# Side-chain swaps in a minibinder against a CopG family protein

The target is a ribbon-helix-helix protein of the CopG family from Megasphaera, possibly a single domain of it. Its site is mostly helical, with aromatic and aliphatic side chains set among polar ones.

Target sequence: MSKQVTLRLDEALLKRLEERAEKEKRSKQQVIEVAIAAYLDQQAYIQAILDGMRAVTYTGDIDANRAWLSRQGFTGSDDDIREKARRDLASVIDISEKELKDISTFDLLGVAFAKMSHINKFFT

Starting binder, 68 residues in three helices: MTQQQQDQALAAAIRVGLRELKTMSPAEARRNIRKGKRIARRYREDWPELLRGFREALDEHERQLDAQ

In silico complex, binder last:
Amino acid sequence: MSKQVTLRLDEALLKRLEERAEKEKRSKQQVIEVAIAAYLDQQAYIQAILDGMRAVTYTGDIDANRAWLSRQGFTGSDDDIREKARRDLASVIDISEKELKDISTFDLLGVAFAKMSHINKFFT
Amino acid sequence: MTQQQQDQALAAAIRVGLRELKTMSPAEARRNIRKGKRIARRYREDWPELLRGFREALDEHERQLDAQ
Repeated sequence: MSKQVTLRLDEALLKRLEERAEKEKRSKQQVIEVAIAAYLDQQAYIQAILDGMRAVTYTGDIDANRAWLSRQGFTGSDDDIREKARRDLASVIDISEKELKDISTFDLLGVAFAKMSHINKFFT
Repeated sequence: MTQQQQDQALAAAIRVGLRELKTMSPAEARRNIRKGKRIARRYREDWPELLRGFREALDEHERQLDAQ
């Protein structure tokens, strides 16, 4: 169930909104809702990508991963830390843990660039 | 997240990938260098200086492989 909110927008911003809505064949409301959701989730997505990149260095900075996860209440062996970090990344990029096991760091790097490019371009 | 924060995060991820090239077989390293070059081309307009550096590092690793 949606609720009505009344906004006052700068005229130039409203024009840009209208042009984007037309380009994407969406209503102004649809564009606004996606933009607000993306803004509210942007920090979580970027942080999860950064956390996942630390995880793909499974032999790299394990101490940094361990310290970060310990602050979140998770402890375990080096293998437990790597697996937890990989599971968190898999969740963020919408792939299974089985697929992540066979994916290279360069494939993950490609995903990271794609997601950050998408965030920067909004609705593309 | 600011552009500077994005650059720093992606630079760190690039350094991880470049470090892993040194532990791969030459055949696997060459496959990943091709993947990295595609990334550098595809997103060059978004991160031109970062990806110029990435491409240069990939070319250097490739030269090292060719010298073996």

All structures and changes in binding described here are predictions, and none is measured. Each round applies swaps to the parent, the best design so far.

## The surface around target Phe106 and Phe113

Round 1 swaps binder Ala13 to Tyr, Ile14 to Asp, Val16 to Leu and Leu21 to Met, and is predicted to be strongly deleterious. In the parent, these helix 1 residues meet target Met53, Thr57, Phe106, Leu109 and Phe113. The variant cannot be placed reliably, but a charge replacing Ile14 beside target Leu109 and Phe113 is a plausible cost.

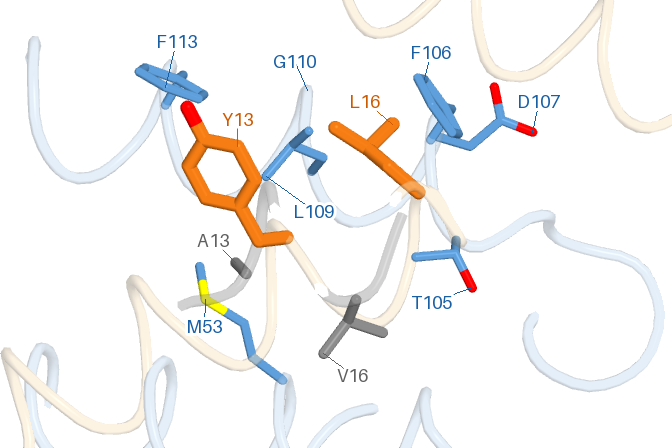
Ala13 to Tyr and Val16 to Leu are overlaid on the parent's pose, with old side chains gray, new ones orange and target residues, including Met53 and Leu109, blue. These views use one predicted model apiece and draw its polar contacts as dashes; the discussion ignores those that don't recur across predictions.

In round 2, Leu10 to Phe, Leu18 to Ile, Leu51 to Gln and Phe54 to Asp are together predicted to be highly deleterious. No dependable complex emerges. Binder Leu10 and Leu51 normally touch target Phe113, while Phe54 covers target Phe106 and Leu109, so the two polar replacements in helix 3 probably remove useful hydrophobic cover.

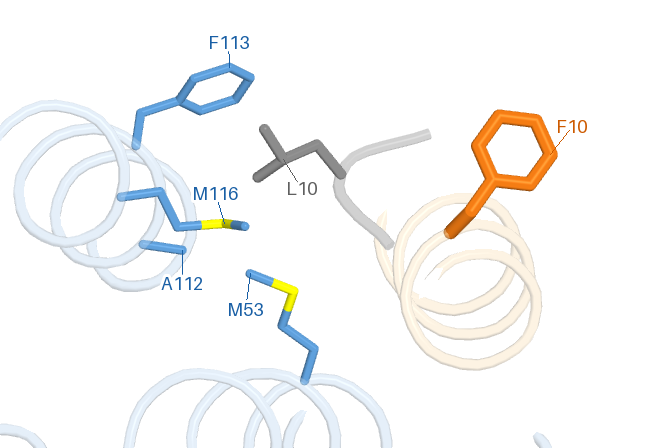
Leu10 to Phe is overlaid on the parent's pose near target Phe113 and Met116.

Round 3 combines Met1 to Phe, Gln6 to Met, Asp46 to Gln and Leu51 to Phe, with a strongly deleterious predicted effect. The parent's Gln6 and Asp46 hydrogen-bond to target Asn120 and Ser117, respectively. Methionine cannot replace an amide's bonding, although the variant's placement is too uncertain to establish a cause.

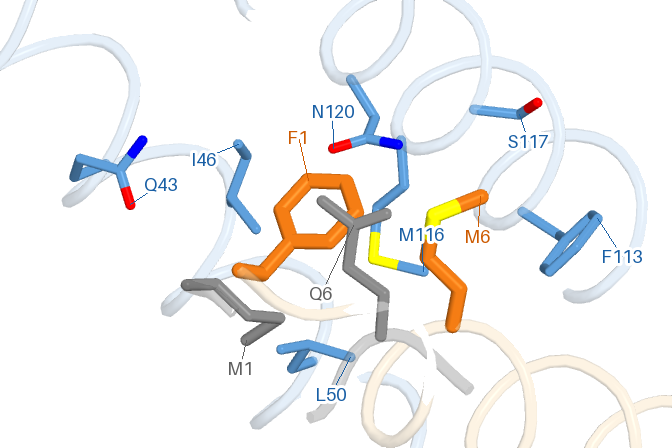
Met1 to Phe and Gln6 to Met appear with target Ile46, Met116 and Asn120.

Gln6 to Ser, Leu10 to Gln, Ile14 to Glu and Gly17 to Ile, in round 4, are predicted to be severely deleterious. Binder Leu10 and Ile14 form a nonpolar stripe against target Leu109, Phe113 and Met116. Making that stripe polar may explain why no convincing arrangement is found.

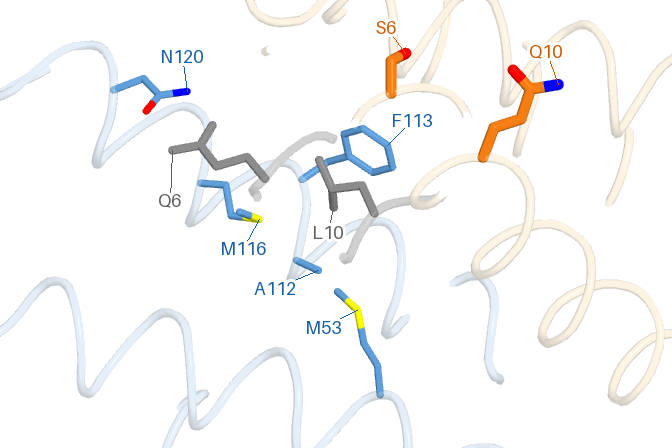
Leu10 to Gln and Gln6 to Ser are overlaid on the parent's pose beside target Phe113, Met116 and Asn120.

Round 5 changes Met1 to Phe, Ala13 to Arg, Ile14 to Leu and Lys35 to Val, a set predicted to be deleterious. Valine cannot keep the salt bridge from binder Lys35 to target Asp107, and arginine brings charge where Ala13 meets target Met53. The new contacts are uncertain.

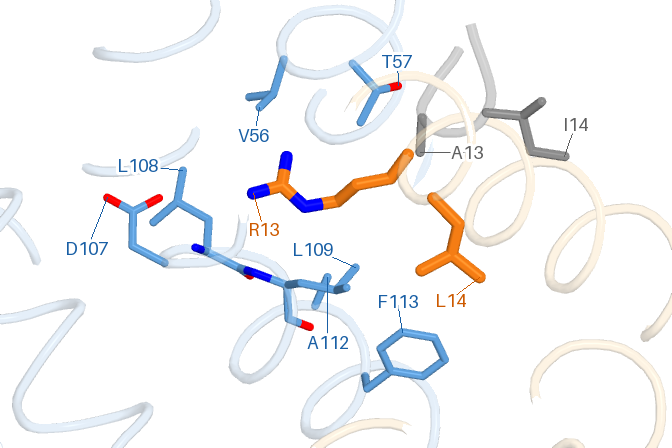
Ala13 to Arg and Ile14 to Leu are shown with target Thr57, Leu109 and Phe113.

For round 6, the prediction for Met1 to Leu, Leu18 to Phe, Ile39 to Phe and Leu50 to Tyr is strongly deleterious. Binder Ile39, in helix 2, fits against target Leu109, Gly110 and Phe113, and binder Leu50 also meets Phe113. Added rings may crowd this patch, but there is no trustworthy structure to check. The starting design remains the parent.

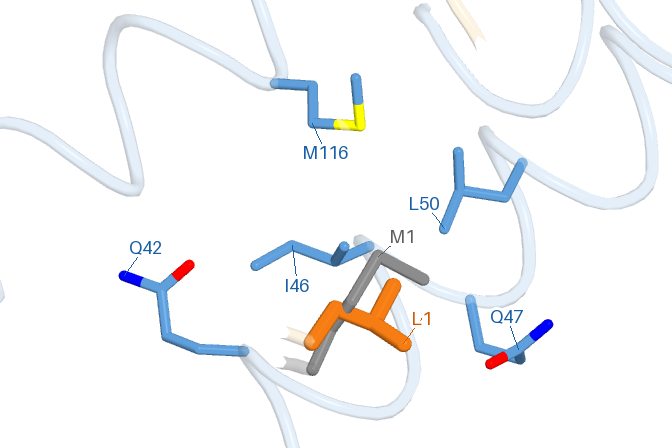
Met1 to Leu is drawn with target Gln42, Ile46 and Leu50.

## Binder helix 1 and its neighbors

Round 7 makes one swap, Arg15 to Ala, which is predicted to be strongly beneficial. The arginine has no stable target partner, whereas alanine rests against target Trp68 and Leu69. The binder shifts: Met1 gains target Val92, and Ala9 and Leu10 gain target Leu89. Binder Ala13, Ile14 and Val16 give up target Met53, Phe113 and Thr57, respectively.

The likely explanation is that a long, charged side chain keeps helix 1 away from a surface that a methyl group can approach. A residue without contacts can therefore still shape the interface. Ala15 is carried forward.

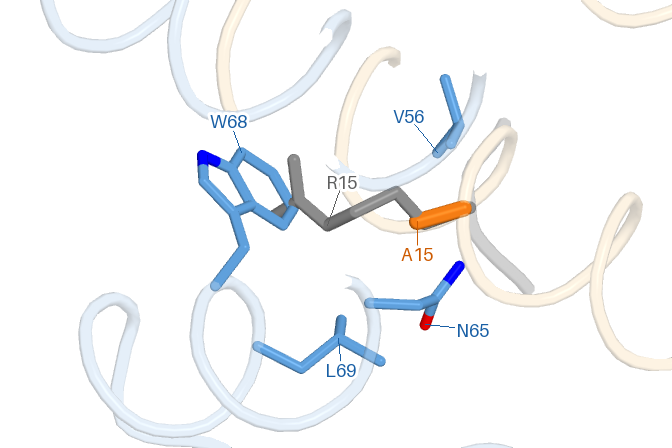
Arg15 to Ala is shown near target Trp68 and Leu69, with the old binder overlaid on the new pose.

Round 8 introduces Asp7 to Glu, Ala12 to Val, Lys22 to Glu and Tyr43 to Met, and is predicted to be deleterious. Val12 reaches more of the target than alanine, adding Trp68, Gln72 and Ala85. However, binder position 22 loses its hydrogen bond to the target Thr59 backbone, position 7 leaves target Tyr45, position 43 leaves target Ser117, and Ala15 loses target Leu69. These losses may outweigh the added packing.

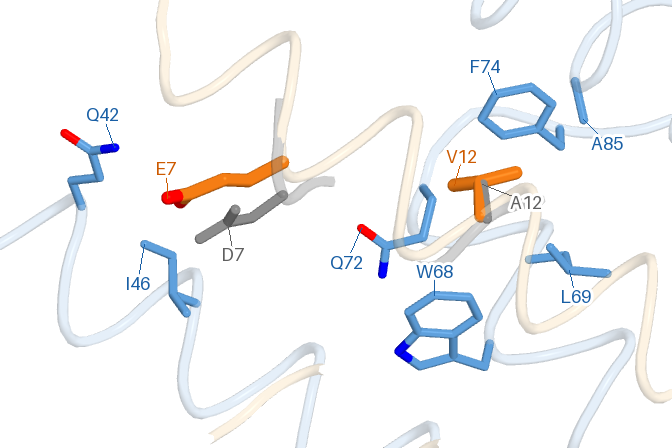
Ala12 to Val and Asp7 to Glu appear with target Ile46, Trp68 and Phe74.

In round 9, Asp7 to Val, Gln8 to Glu, Ala13 to Ile and Arg19 to Leu are predicted to be beneficial. Val7 lies against target Ile46 and Leu50, while Glu8 takes over target Tyr45 with a hydrogen bond. Ile13 spans target Ala85, Arg86, Leu89 and Thr105, where alanine meets only Leu109.

Leu19 stays against target Ile62 and Asn65, giving up a hydrogen bond to Asn65 and a salt bridge to Asp78 but removing a positive charge near target Arg66. Better nonpolar fit and less repulsion may both contribute. All four swaps enter the parent.

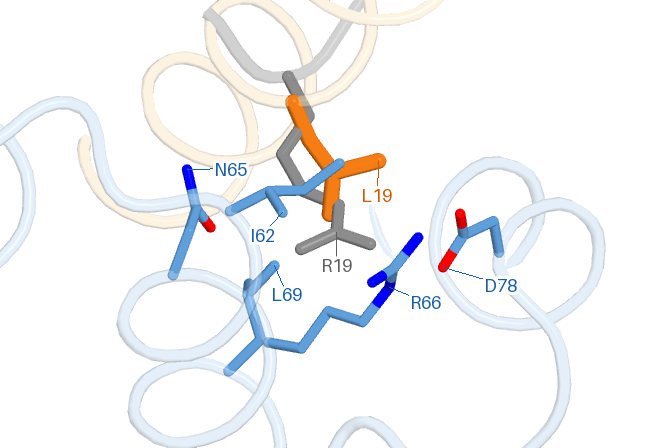
Arg19 to Leu is shown among target Ile62, Asn65, Arg66 and Asp78.

## The binder's loop, helices and amino terminus

Trp47 to Phe, in round 10, is predicted to be neutral. Either ring at this binder loop position contacts target Phe113 and Met116, suggesting that the larger indole adds little. The parent keeps tryptophan.

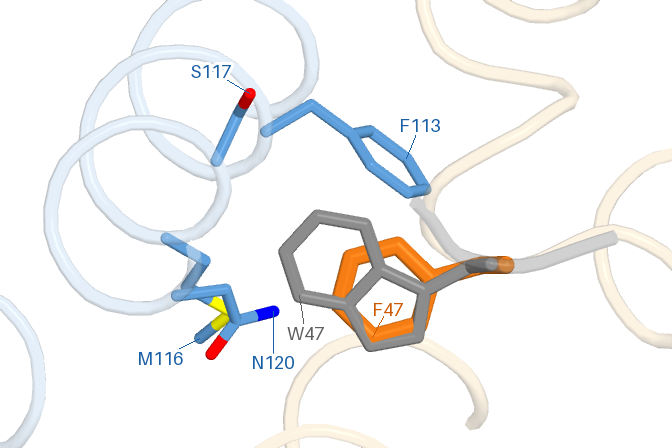
Trp47 to Phe appears beside target Phe113 and Met116.

Round 11 swaps Met1 to Lys, Ala15 to His, Gly53 to Ser and Leu58 to Lys, and the predicted effect is strongly deleterious. In the parent, Ala15 touches target Trp68 and Leu69, and its backbone hydrogen-bonds to target Asn65. Histidine may obstruct this approach, as arginine seems to, while both lysines replace nonpolar contacts with charge. With no reliable placement, the cause stays open.

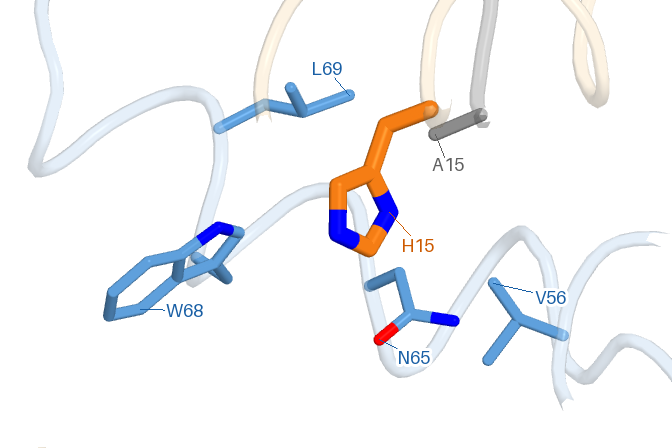
Ala15 to His is drawn with target Asn65, Trp68 and Leu69.

Round 12 changes Gln3 to Arg and is predicted to be neutral. The hydrogen bond to target Gln43 disappears while contact with target Ile46 persists, so that bond probably contributes little. Gln3 stays.

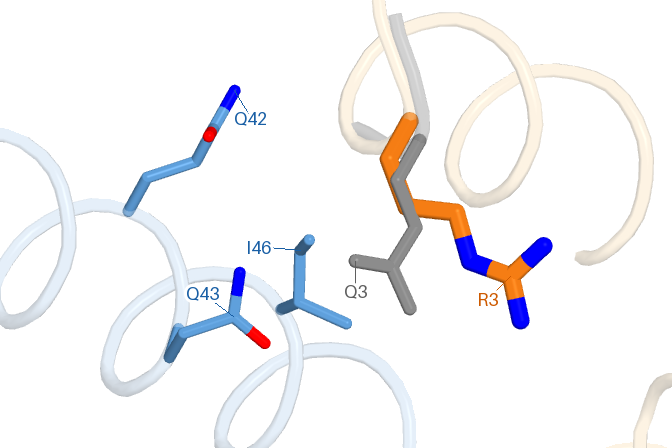
Gln3 to Arg is shown with target Gln42, Gln43 and Ile46.

## The middle of helix 1 and the pocket at target Phe74

Round 13 brings Ala9 to Met, Ala12 to Phe, Leu18 to Ile and Trp47 to Phe, together predicted to be beneficial. Where Ala12 touches only target Phe74, Phe12 also reaches Ile49, Trp68 and Gln72, plausibly filling a partly aromatic pocket. Met9 keeps target Leu89 and adds Asp88, while Ile18 and Phe47 retain their predecessors' partners. The gain cannot be assigned to one swap, and all four are carried forward.

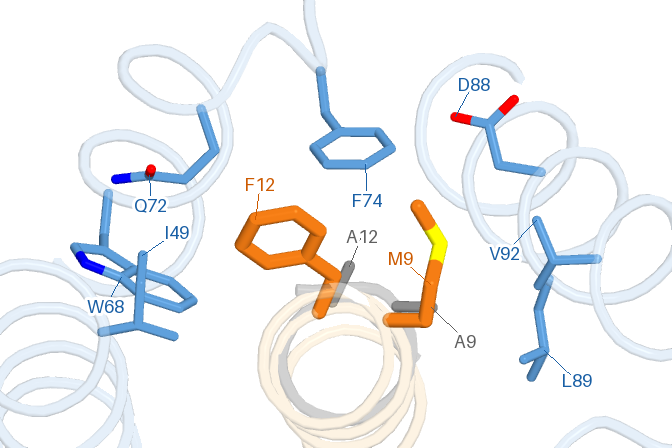
Ala12 to Phe and Ala9 to Met appear with target Ile49, Trp68, Phe74 and Leu89.

In round 14, Phe12 to Leu alone is predicted to be deleterious. Leucine retains target Trp68, Gln72 and Phe74 but no longer reaches Ile49. Hydrophobicity alone thus seems insufficient here, and the ring's reach or flat shape probably matters.

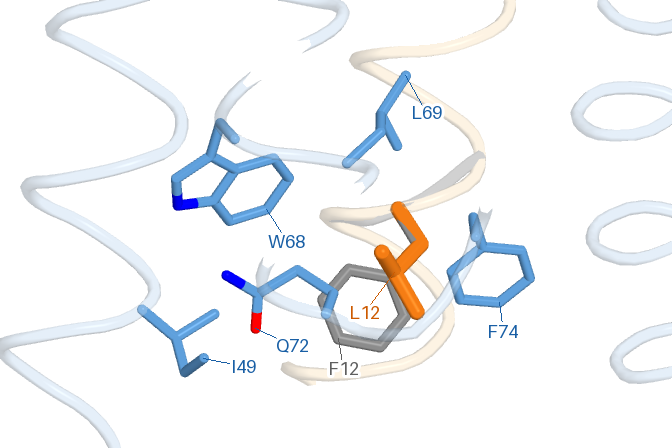
Phe12 to Leu is shown among target Ile49, Trp68, Gln72 and Phe74.

Gln3 to Arg, Phe12 to Asp, Ile18 to Leu and Ala57 to Gly make up round 15, which is predicted to be deleterious. Asp12 hydrogen-bonds to target Gln72 but loses Ile49 and Trp68, likely a poor trade in a largely nonpolar pocket. Binder positions 18 and 57 also lose target Thr57, so the cost may be shared.

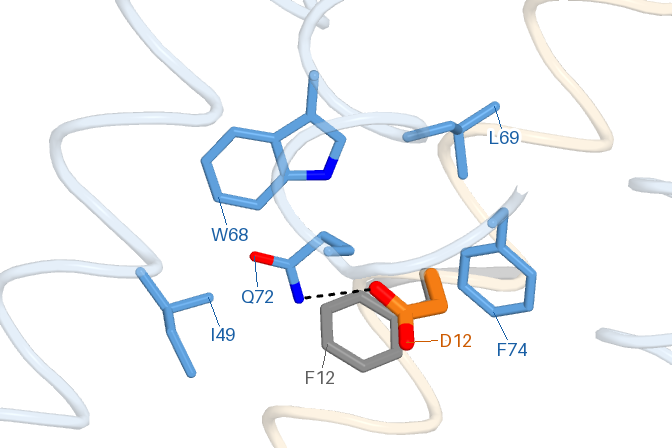
Phe12 to Asp is drawn with target Ile49, Trp68, Gln72 and Phe74.

Round 16 combines Gln6 to Leu, Leu10 to Met, Ala11 to Met and Gly17 to Tyr, and is predicted to be strongly deleterious. Met10 touches more of the target, Met11 trades target Met53 for Ile46, Ile49 and Leu50, and Tyr17 meets target Phe106 and Leu109. Yet binder positions 6 and 3 lose their hydrogen bonds to target Asn120 and Gln43. Bulk at two formerly small positions may unseat the helix despite the extra contacts.

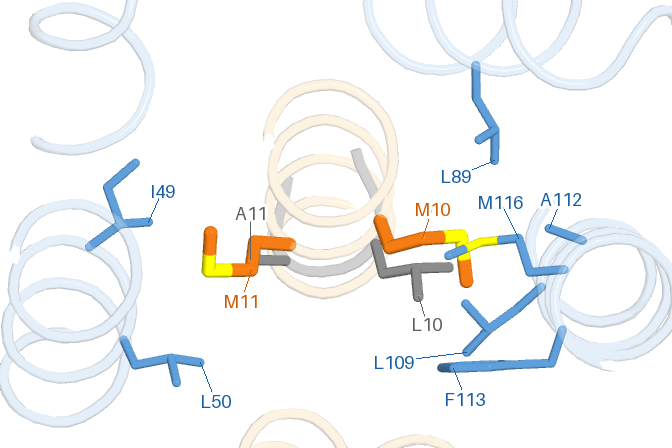
Leu10 to Met and Ala11 to Met appear with target Ile49, Leu50, Leu89 and Phe113.

## The whole interface

The best design comes from round 13, with a confidently modelled interface and much better predicted binding than the start. It carries Val7, Glu8, Met9, Phe12, Ile13, Ala15, Ile18, Leu19 and Phe47.

Final sequence: MTQQQQVEMLAFIIAVGILELKTMSPAEARRNIRKGKRIARRYREDFPELLRGFREALDEHERQLDAQ

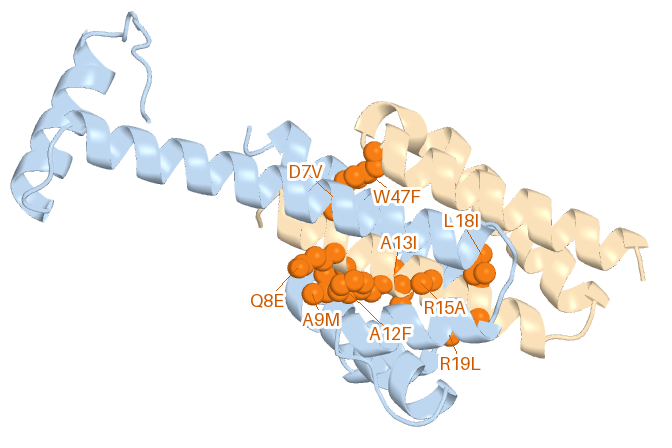
The final complex shows the target in pale blue and the binder in pale orange, with side chains that differ from the start as orange spheres.

The predictions favor a closely seated, largely nonpolar helix 1. The clearest evidence supports a small residue at binder position 15, against target Trp68 and Leu69, and an aromatic ring at 12 that reaches target Ile49. Grouped swaps support hydrophobic side chains at 7, 9, 13 and 19. Binder Leu10, Ile14, Ile39, Leu51 and Phe54 cover the target's Phe106, Leu109 and Phe113 patch, flanked by polar links from binder Gln6, Lys35 and Asp46. Position 47 accepts Trp or Phe, and position 3 Gln or Arg.

The predictions disfavor arginine at 15 and leucine in place of the ring at 12. Less directly, they argue against making the nonpolar face polar or charged, dropping the flanking polar links, and adding bulk at binder positions 11, 15 and 17.